Side-chain replacements in a nanobody against an archaeal DUF424 family protein

The target is a DUF424 family protein from Archaea.

Target sequence: MEGKILVKVHESNRRVIAICDPELLGKKFVDGQFQLDMNPLFYGGEEMSAEELGKLIKSLERAYPSYNIVGKKSIDLCLKNDLISKEGIGKISGIPHAMVF

Starting nanobody, numbered sequentially along the chain: QVQLVESGGGLVQAGASLRLSCAASGSVGSIKNYEMGWYRQAPGKQRELVAAIVNADGKINYADSVKGRFTISRDRAKNMVYLQMNSLKPEDTAVYYCNFLAAINMKWHESWGQGTQVTVSS

Predicted starting complex, target first:
Amino acid sequence: MEGKILVKVHESNRRVIAICDPELLGKKFVDGQFQLDMNPLFYGGEEMSAEELGKLIKSLERAYPSYNIVGKKSIDLCLKNDLISKEGIGKISGIPHAMVF
Amino acid sequence: QVQLVESGGGLVQAGASLRLSCAASGSVGSIKNYEMGWYRQAPGKQRELVAAIVNADGKINYADSVKGRFTISRDRAKNMVYLQMNSLKPEDTAVYYCNFLAAINMKWHESWGQGTQVTVSS
């Protein structure tokens, strides 16, 4: 599991891709009024390497999917692939996250 | 929540223009981190992006098939989004849906309009 992240592609009327660090799955974090719920139904996807994620991002870019990204490994990989910028990264309980339209 | 009402669809000849409008109402005024735009669905096909604009920074995405022909614009004071469709082709025939997507507390909150039919005859 080292170097791998979880990726789930939600295909309905609009394509949404959930990306998270595997160790976060199923956990819940509370920071005042803010809550980060790592619900397996949304985040519990397929394990992917950095290379596999890069290929997936490229293959889907013309479909303009939206992304929900949680965790340091996942955020660092998405920065490397130019999906997000540092200005778009937030934190809840020290856990970095980003949402991309 | 947010309600969306589309207007402006119709039947036109190839090469004509149409302008679609979408009005957002409800809690839209209390939401800053959202995207509004247009999707379309032809019979037997999946719903696809046409054009969308991110509220915060005004970033716009267009589907490749409509670039140079369609223009999305907005009136932020009225919570309106428009789609100017020029040089229409029979392939543009579809139901056009207004879409609102908000990012709130790490969750996506989505609304769709009921859709407006655009039919382009050859």

All structures and binding outcomes here are computed predictions, and none has been measured.

(1) The first mutant carries N99E in CDR3, where the binder's asparagine hydrogen-bonds to target R14. For this mutant, the interface is predicted to bind better than that of the starting design. The glutamate forms a salt bridge with R14, and pairing opposite charges probably adds to what the neutral amide offers. The mutant becomes the baseline, the design on which further replacements are made and judged.

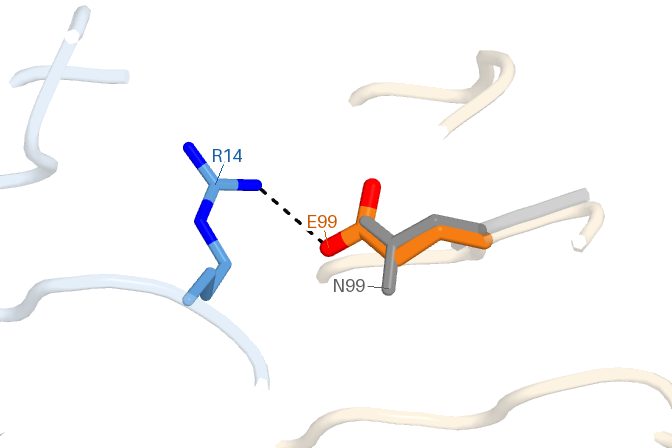
N99E beside target R14, with the old side chain in gray, the new one in orange and the target in blue. Each close-up shows one of several predicted models, with close polar atoms joined by dashes; the text counts only contacts that most of the models share.

(2) E35R reverses the charge of a CDR1 residue that forms a salt bridge with target R14 and rests against target F101. Modelled binding is probably tighter than the baseline's. R35 still touches F101 but brings a like charge near R14. Elsewhere, binder E110 gains a salt bridge to R14, binder A103 reaches F101, and binder Y39 loses its hydrogen bond to R14. With binder E99 and E110 nearby, another acid at position 35 may be surplus. E35R is kept.

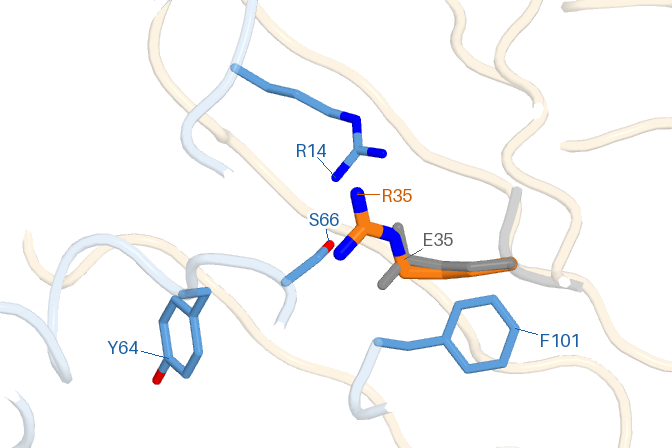
E35R with target R14, Y64, S66 and F101.

(3) The binder is changed by R35E+N105R, which replaces the arginine beside target R14 and F101 and a CDR3 asparagine hydrogen-bonded to the backbone of target Q35. A large impairment of binding is predicted. E35 recovers its salt bridge, but binder E110 and W112 lose contact with R14, and R105 only grazes Q35. Either site could contribute to the loss, and neither replacement is kept.

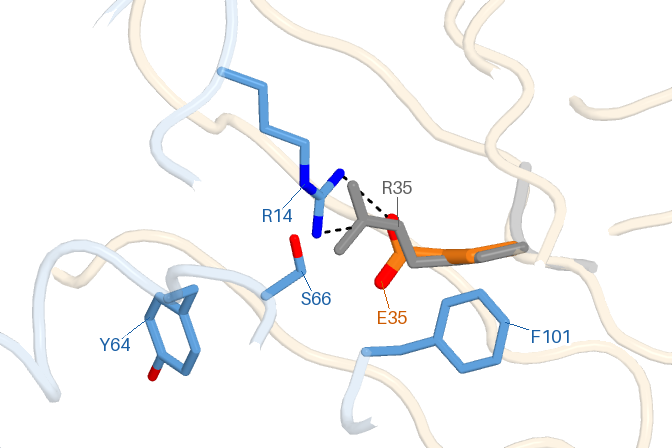
R35E with target R14, Y64, S66 and F101.

(4) R35F+L101D alters two binder residues that both lie near target R14 and against target F101. The computed verdict on binding is strongly unfavorable. The mutant cannot be placed reliably on the target, so its contacts are unknown. A carboxylate in place of a packed leucine could be costly, as could a rigid ring at position 35, but this pair does not separate the two. The baseline stands.

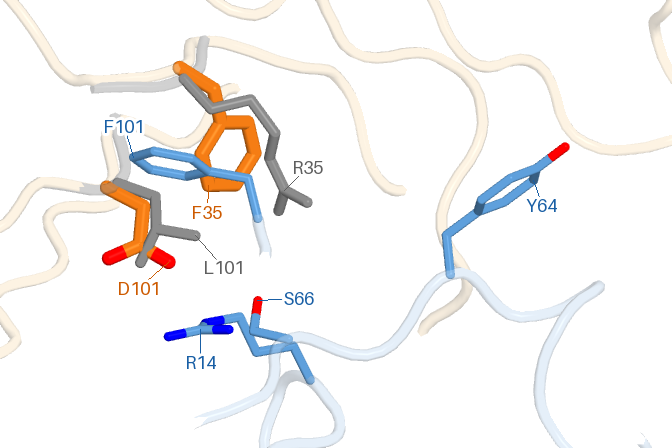
R35F+L101D laid onto the earlier design's pose, with target R14, Y64, S66 and F101.

(5) In N33D+M106F, the outgoing CDR1 asparagine touches target F101, while the CDR3 methionine lies against target L36, H97 and M99 and makes a backbone hydrogen bond to target N68. The pair is expected to improve binding. D33 hardly reaches F101, whereas F106 keeps the backbone bond and contacts target Q35, L36, I92 and H97. The ring may suit this partly hydrophobic patch, although this mutant alone cannot assign the credit. Both replacements enter the baseline.

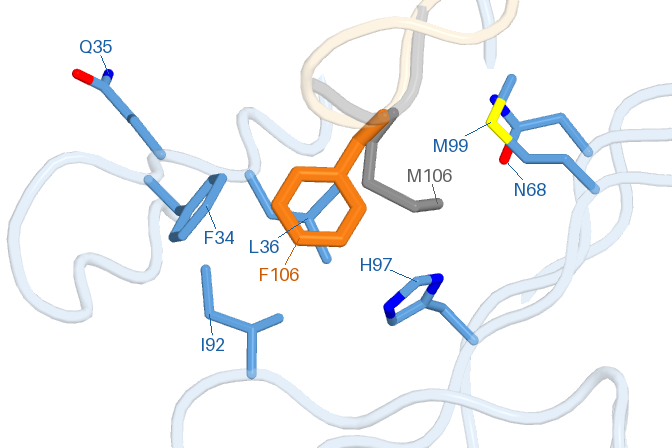
M106F among target F34, Q35, L36, N68, I92, H97 and M99.

(6) L101M+F106E replaces the leucine against target R14 and F101 and the phenylalanine against target Q35, L36, I92 and H97. For this mutant, the interface is predicted to bind far worse. No dependable bound arrangement emerges. Burying a charge beside L36 and I92 is a plausible cause, but a contribution from the methionine cannot be excluded. Both replacements are dropped.

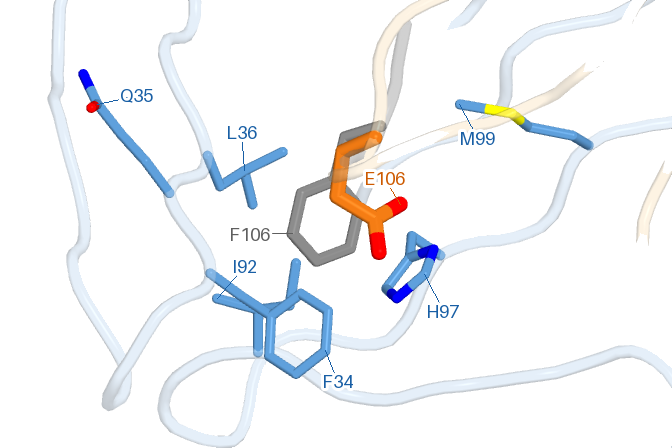
F106E with target F34, Q35, L36, I92, H97 and M99.

(7) E110W removes a CDR3 glutamate that lies along target R14 and forms a salt bridge with it. Modelled binding is probably looser than the baseline's. The tryptophan still contacts R14 and binder Y39 regains its hydrogen bond there, while binder R47 loses target N13. Aromatic packing apparently does not make up for the charge pair, so E110 stays.

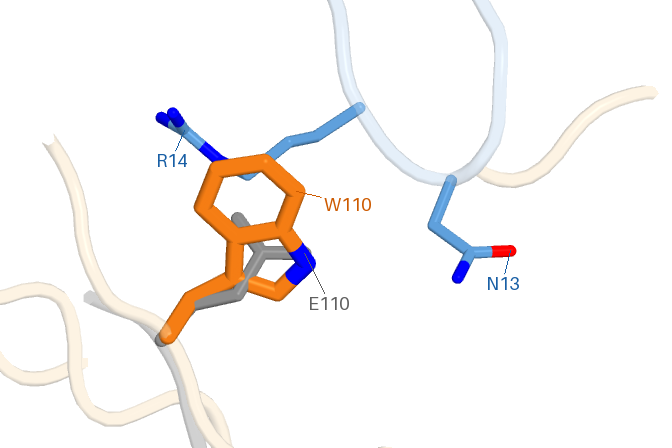
E110W beside target N13 and R14.

(8) The binder is changed by R35M, removing the positive charge that sits near target R14 on a side chain touching target F101. No net effect on binding is predicted. Methionine keeps the F101 contact. Binder Y39 gains a hydrogen bond to R14 and binder E99 packs against it, while the salt bridge from binder E110 and the contact of binder A103 with F101 disappear. These shifts may cancel, and a positive charge seems unnecessary here. The baseline retains R35.

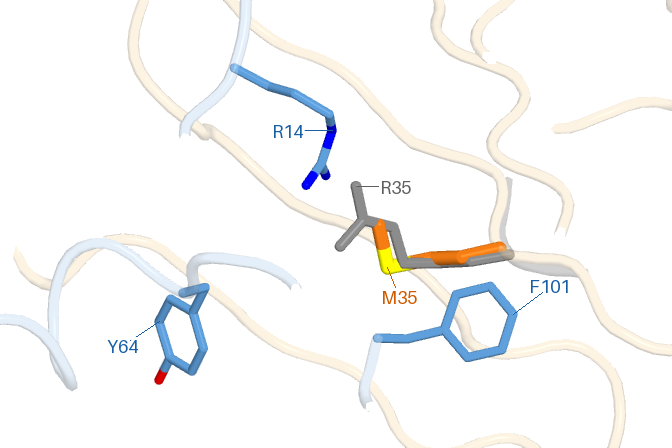
R35M with target R14, Y64 and F101.

(9) L101R puts an arginine in place of the CDR3 leucine that contacts target R14 and F101. The computed verdict on binding is unfavorable. The arginine gives up both contacts and hydrogen-bonds to target S66, while binder E99 loses its salt bridge to R14 and binder W112 loses target N13. A cation here probably disturbs the arrangement around R14 as well as sacrificing hydrophobic packing. The leucine stays.

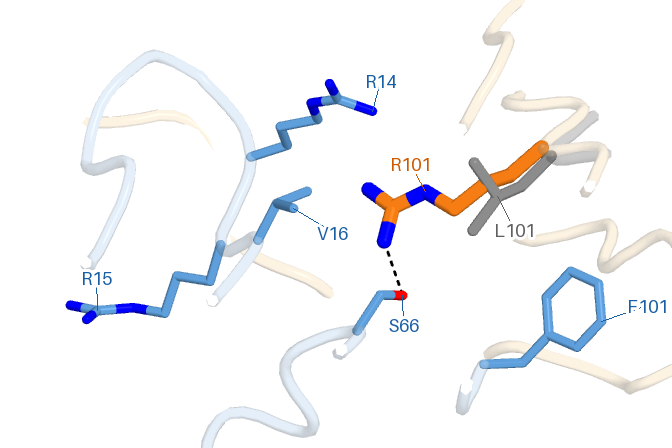
L101R with target R14, R15, V16, S66 and F101.

(10) R35F, now on its own, replaces the arginine next to target R14 and F101. It is expected to weaken binding greatly. The ring touches F101, and the surrounding gains and losses match those of the tolerated R35M, so the contacts do not explain the result. The site may accommodate a flexible chain more easily than a rigid ring. The replacement is dropped, and its effect means that the loss in mutant 4 cannot be pinned on L101D.

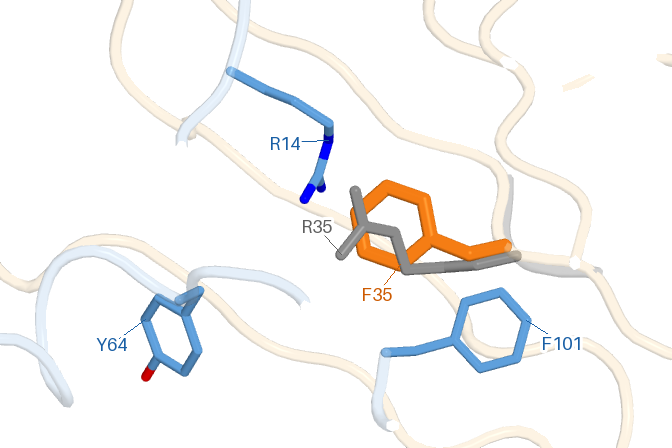
R35F with target R14, Y64 and F101.

(11) N61M changes a CDR2 asparagine that rests against target Y64. For this mutant, the interface is predicted to bind about as well as the baseline's. Methionine keeps Y64 and also reaches target F101, but the added contact may be too marginal to repay the ordering of a flexible side chain. N61 is retained.

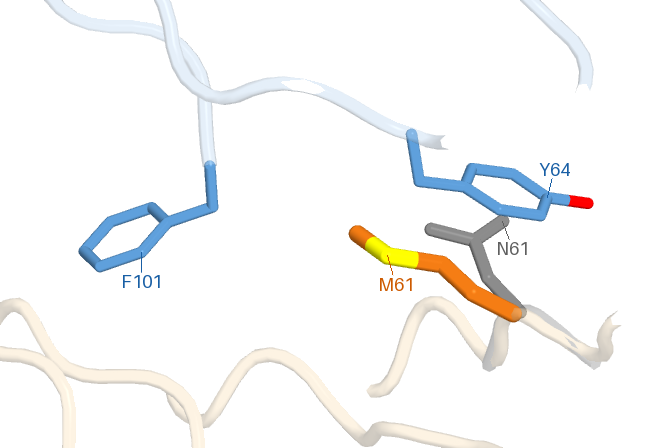
N61M beside target Y64 and F101.

(12) E110F exchanges the glutamate paired with target R14 for a phenylalanine. Modelled binding is probably looser than the baseline's. The ring lies against R14 and binder Y39 regains its hydrogen bond, but the salt bridge is gone. As with tryptophan, the lost charge pair is the likely cost, and the mutant is set aside.

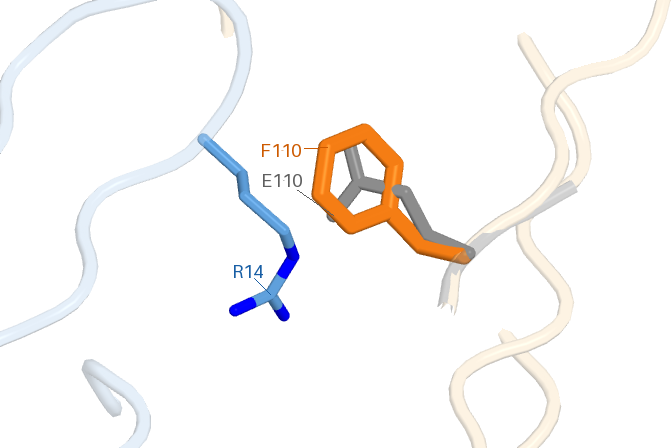
E110F beside target R14.

(13) The binder is changed by F106T, removing the ring that contacts target Q35, L36, I92 and H97. The predicted result is no net change in binding. Threonine keeps L36, H97 and the backbone bond to target N68, loses I92, and hydrogen-bonds to the backbone of Q35. The new polar bond may offset the smaller packing surface. The baseline keeps F106.

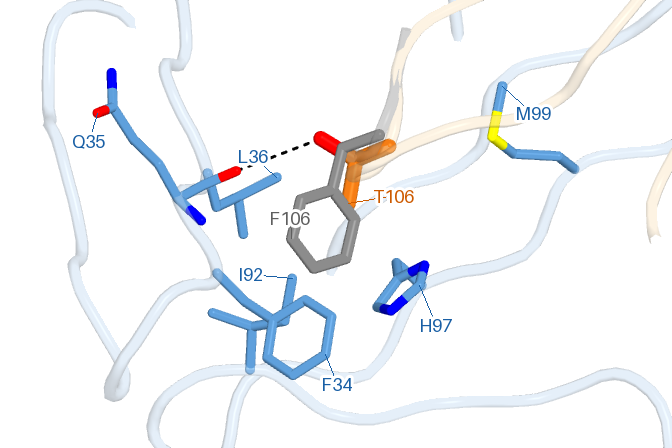
F106T among target F34, Q35, L36, I92, H97 and M99.

(14) V54I slightly enlarges a CDR2 valine that touches target F101. The computed verdict on binding is neutral. Isoleucine makes the same contact and finds no further partner, suggesting that valine already supplies the useful hydrophobic surface. V54 stays.

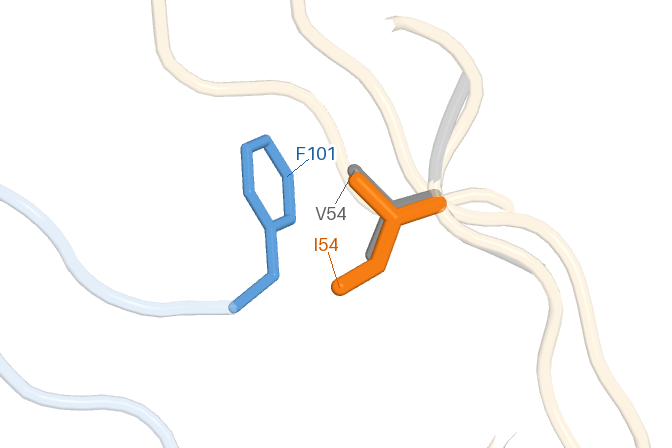
V54I beside target F101.

(15) L101K substitutes lysine for the binder leucine lying against target R14 and F101. It is expected to weaken binding greatly. Lysine hydrogen-bonds to target S66 and keeps neither original contact. R14 also loses its salt bridge with binder E99 and its packing with binder Y39. As with arginine, a positive charge at this nonpolar position seems to unsettle its neighbors, and the replacement is dropped.

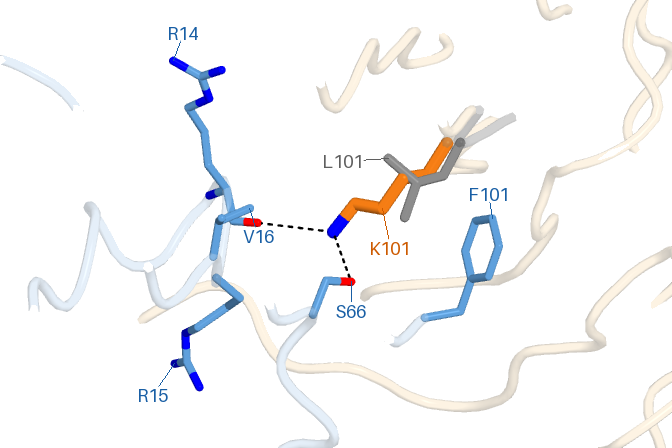
L101K with target R14, R15, V16, S66 and F101.

(16) W108L shrinks a CDR3 tryptophan that spans target S66, Y67, M99, V100 and F101. For this mutant, the interface is predicted to bind far worse. Leucine reaches only M99 and F101. The broad indole probably matters because it bridges two target strands, which the smaller side chain does not. W108 is retained.

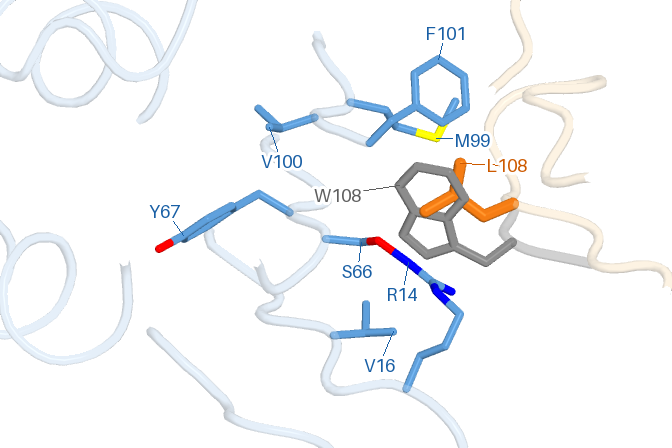
W108L with target R14, V16, S66, Y67, M99, V100 and F101.

(17) D33N restores the original CDR1 residue in place of an aspartate that scarcely meets target F101. Modelled binding is probably indistinguishable from the baseline's. Asparagine settles back against F101 without evident benefit. Because this mutant keeps F106 without D33, it points to M106F as the main source of the gain in mutant 5. The baseline keeps D33.

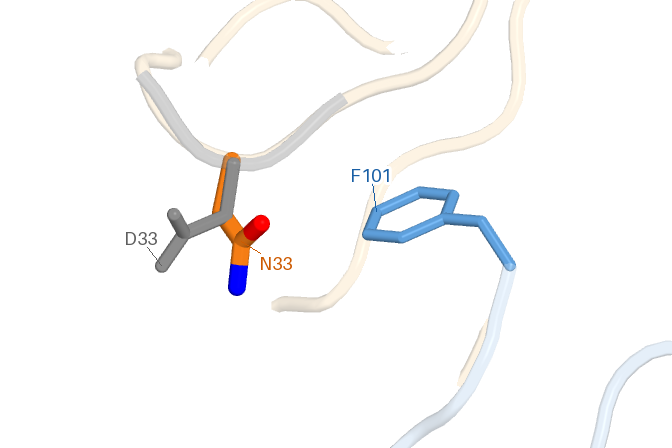
D33N beside target F101.

(18) The binder is changed by E110Q, turning the glutamate that pairs with target R14 into a neutral amide of similar size. Impaired binding is predicted. Glutamine makes a hydrogen bond to R14 in place of the salt bridge, and binder W112 loses its contact with R14. Together with the aromatic replacements, this suggests that the negative charge itself matters. E110 stays.

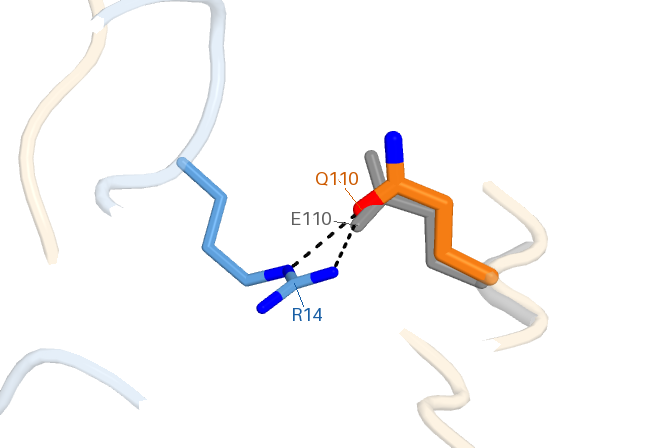
E110Q beside target R14.

(19) E99N returns the binder glutamate at position 99, also salt-bridged to target R14, to asparagine. The computed verdict on binding is neutral. The asparagine has no consistent target contact, and binder A103 loses target F101, so the contacts alone do not explain the tolerance. The salt bridge from binder E110, absent when N99E is introduced, may now make this one dispensable. The baseline is unchanged.

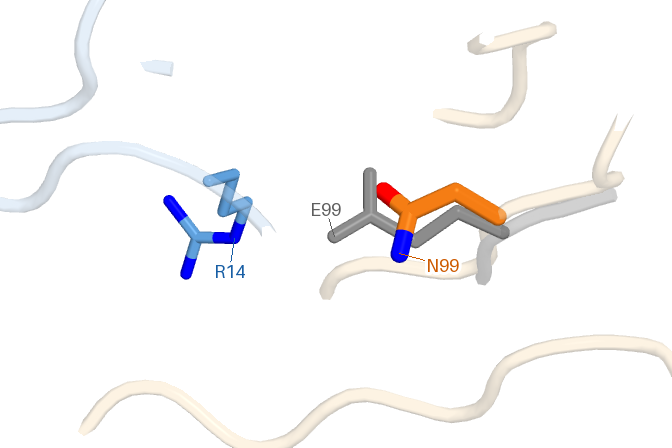
E99N beside target R14.

The best design overall is mutant 5, which carries N33D+E35R+N99E+M106F. It is predicted to bind far better than the starting nanobody, and its interface is modelled with confidence.

Final sequence: QVQLVESGGGLVQAGASLRLSCAASGSVGSIKDYRMGWYRQAPGKQRELVAAIVNADGKINYADSVKGRFTISRDRAKNMVYLQMNSLKPEDTAVYYCEFLAAINFKWHESWGQGTQVTVSS

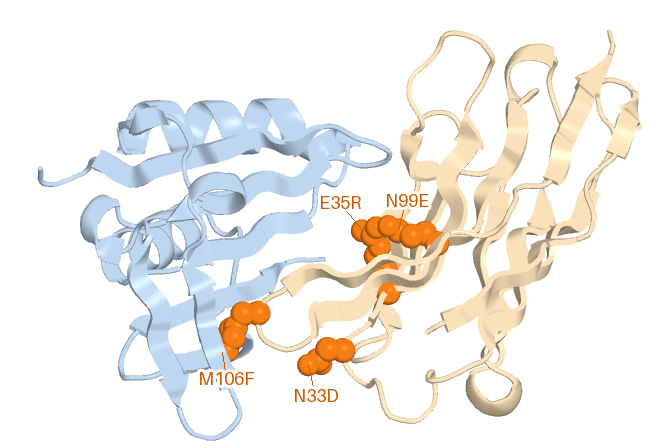
The whole final complex, with the target in pale blue, the binder in pale orange and the side chains that differ from the start as orange spheres.

The predictions favor a binder that meets target R14 with negative charge and covers target M99 and F101 with hydrophobic side chains, chiefly from CDR3. On the binder, this means glutamate at 110, nonpolar leucine at 101 and a broad tryptophan at 108. Glutamate at 99 helps in the starting design but appears optional in the final one. At binder position 35, a long, flexible, non-acidic side chain is favored, either arginine or methionine. Position 106, facing target L36 and H97, is served about equally by phenylalanine and by a hydrogen-bonding threonine. The replacements tried at binder positions 33, 54 and 61 make little difference.

The predictions disfavor a positive charge at binder position 101, loss of the acid at 110, leucine at 108 and phenylalanine at 35. Aspartate or methionine at 101, arginine at 105 and glutamate at 106 occur only in double mutants predicted to bind far worse, so they warrant caution although their individual effects are unresolved.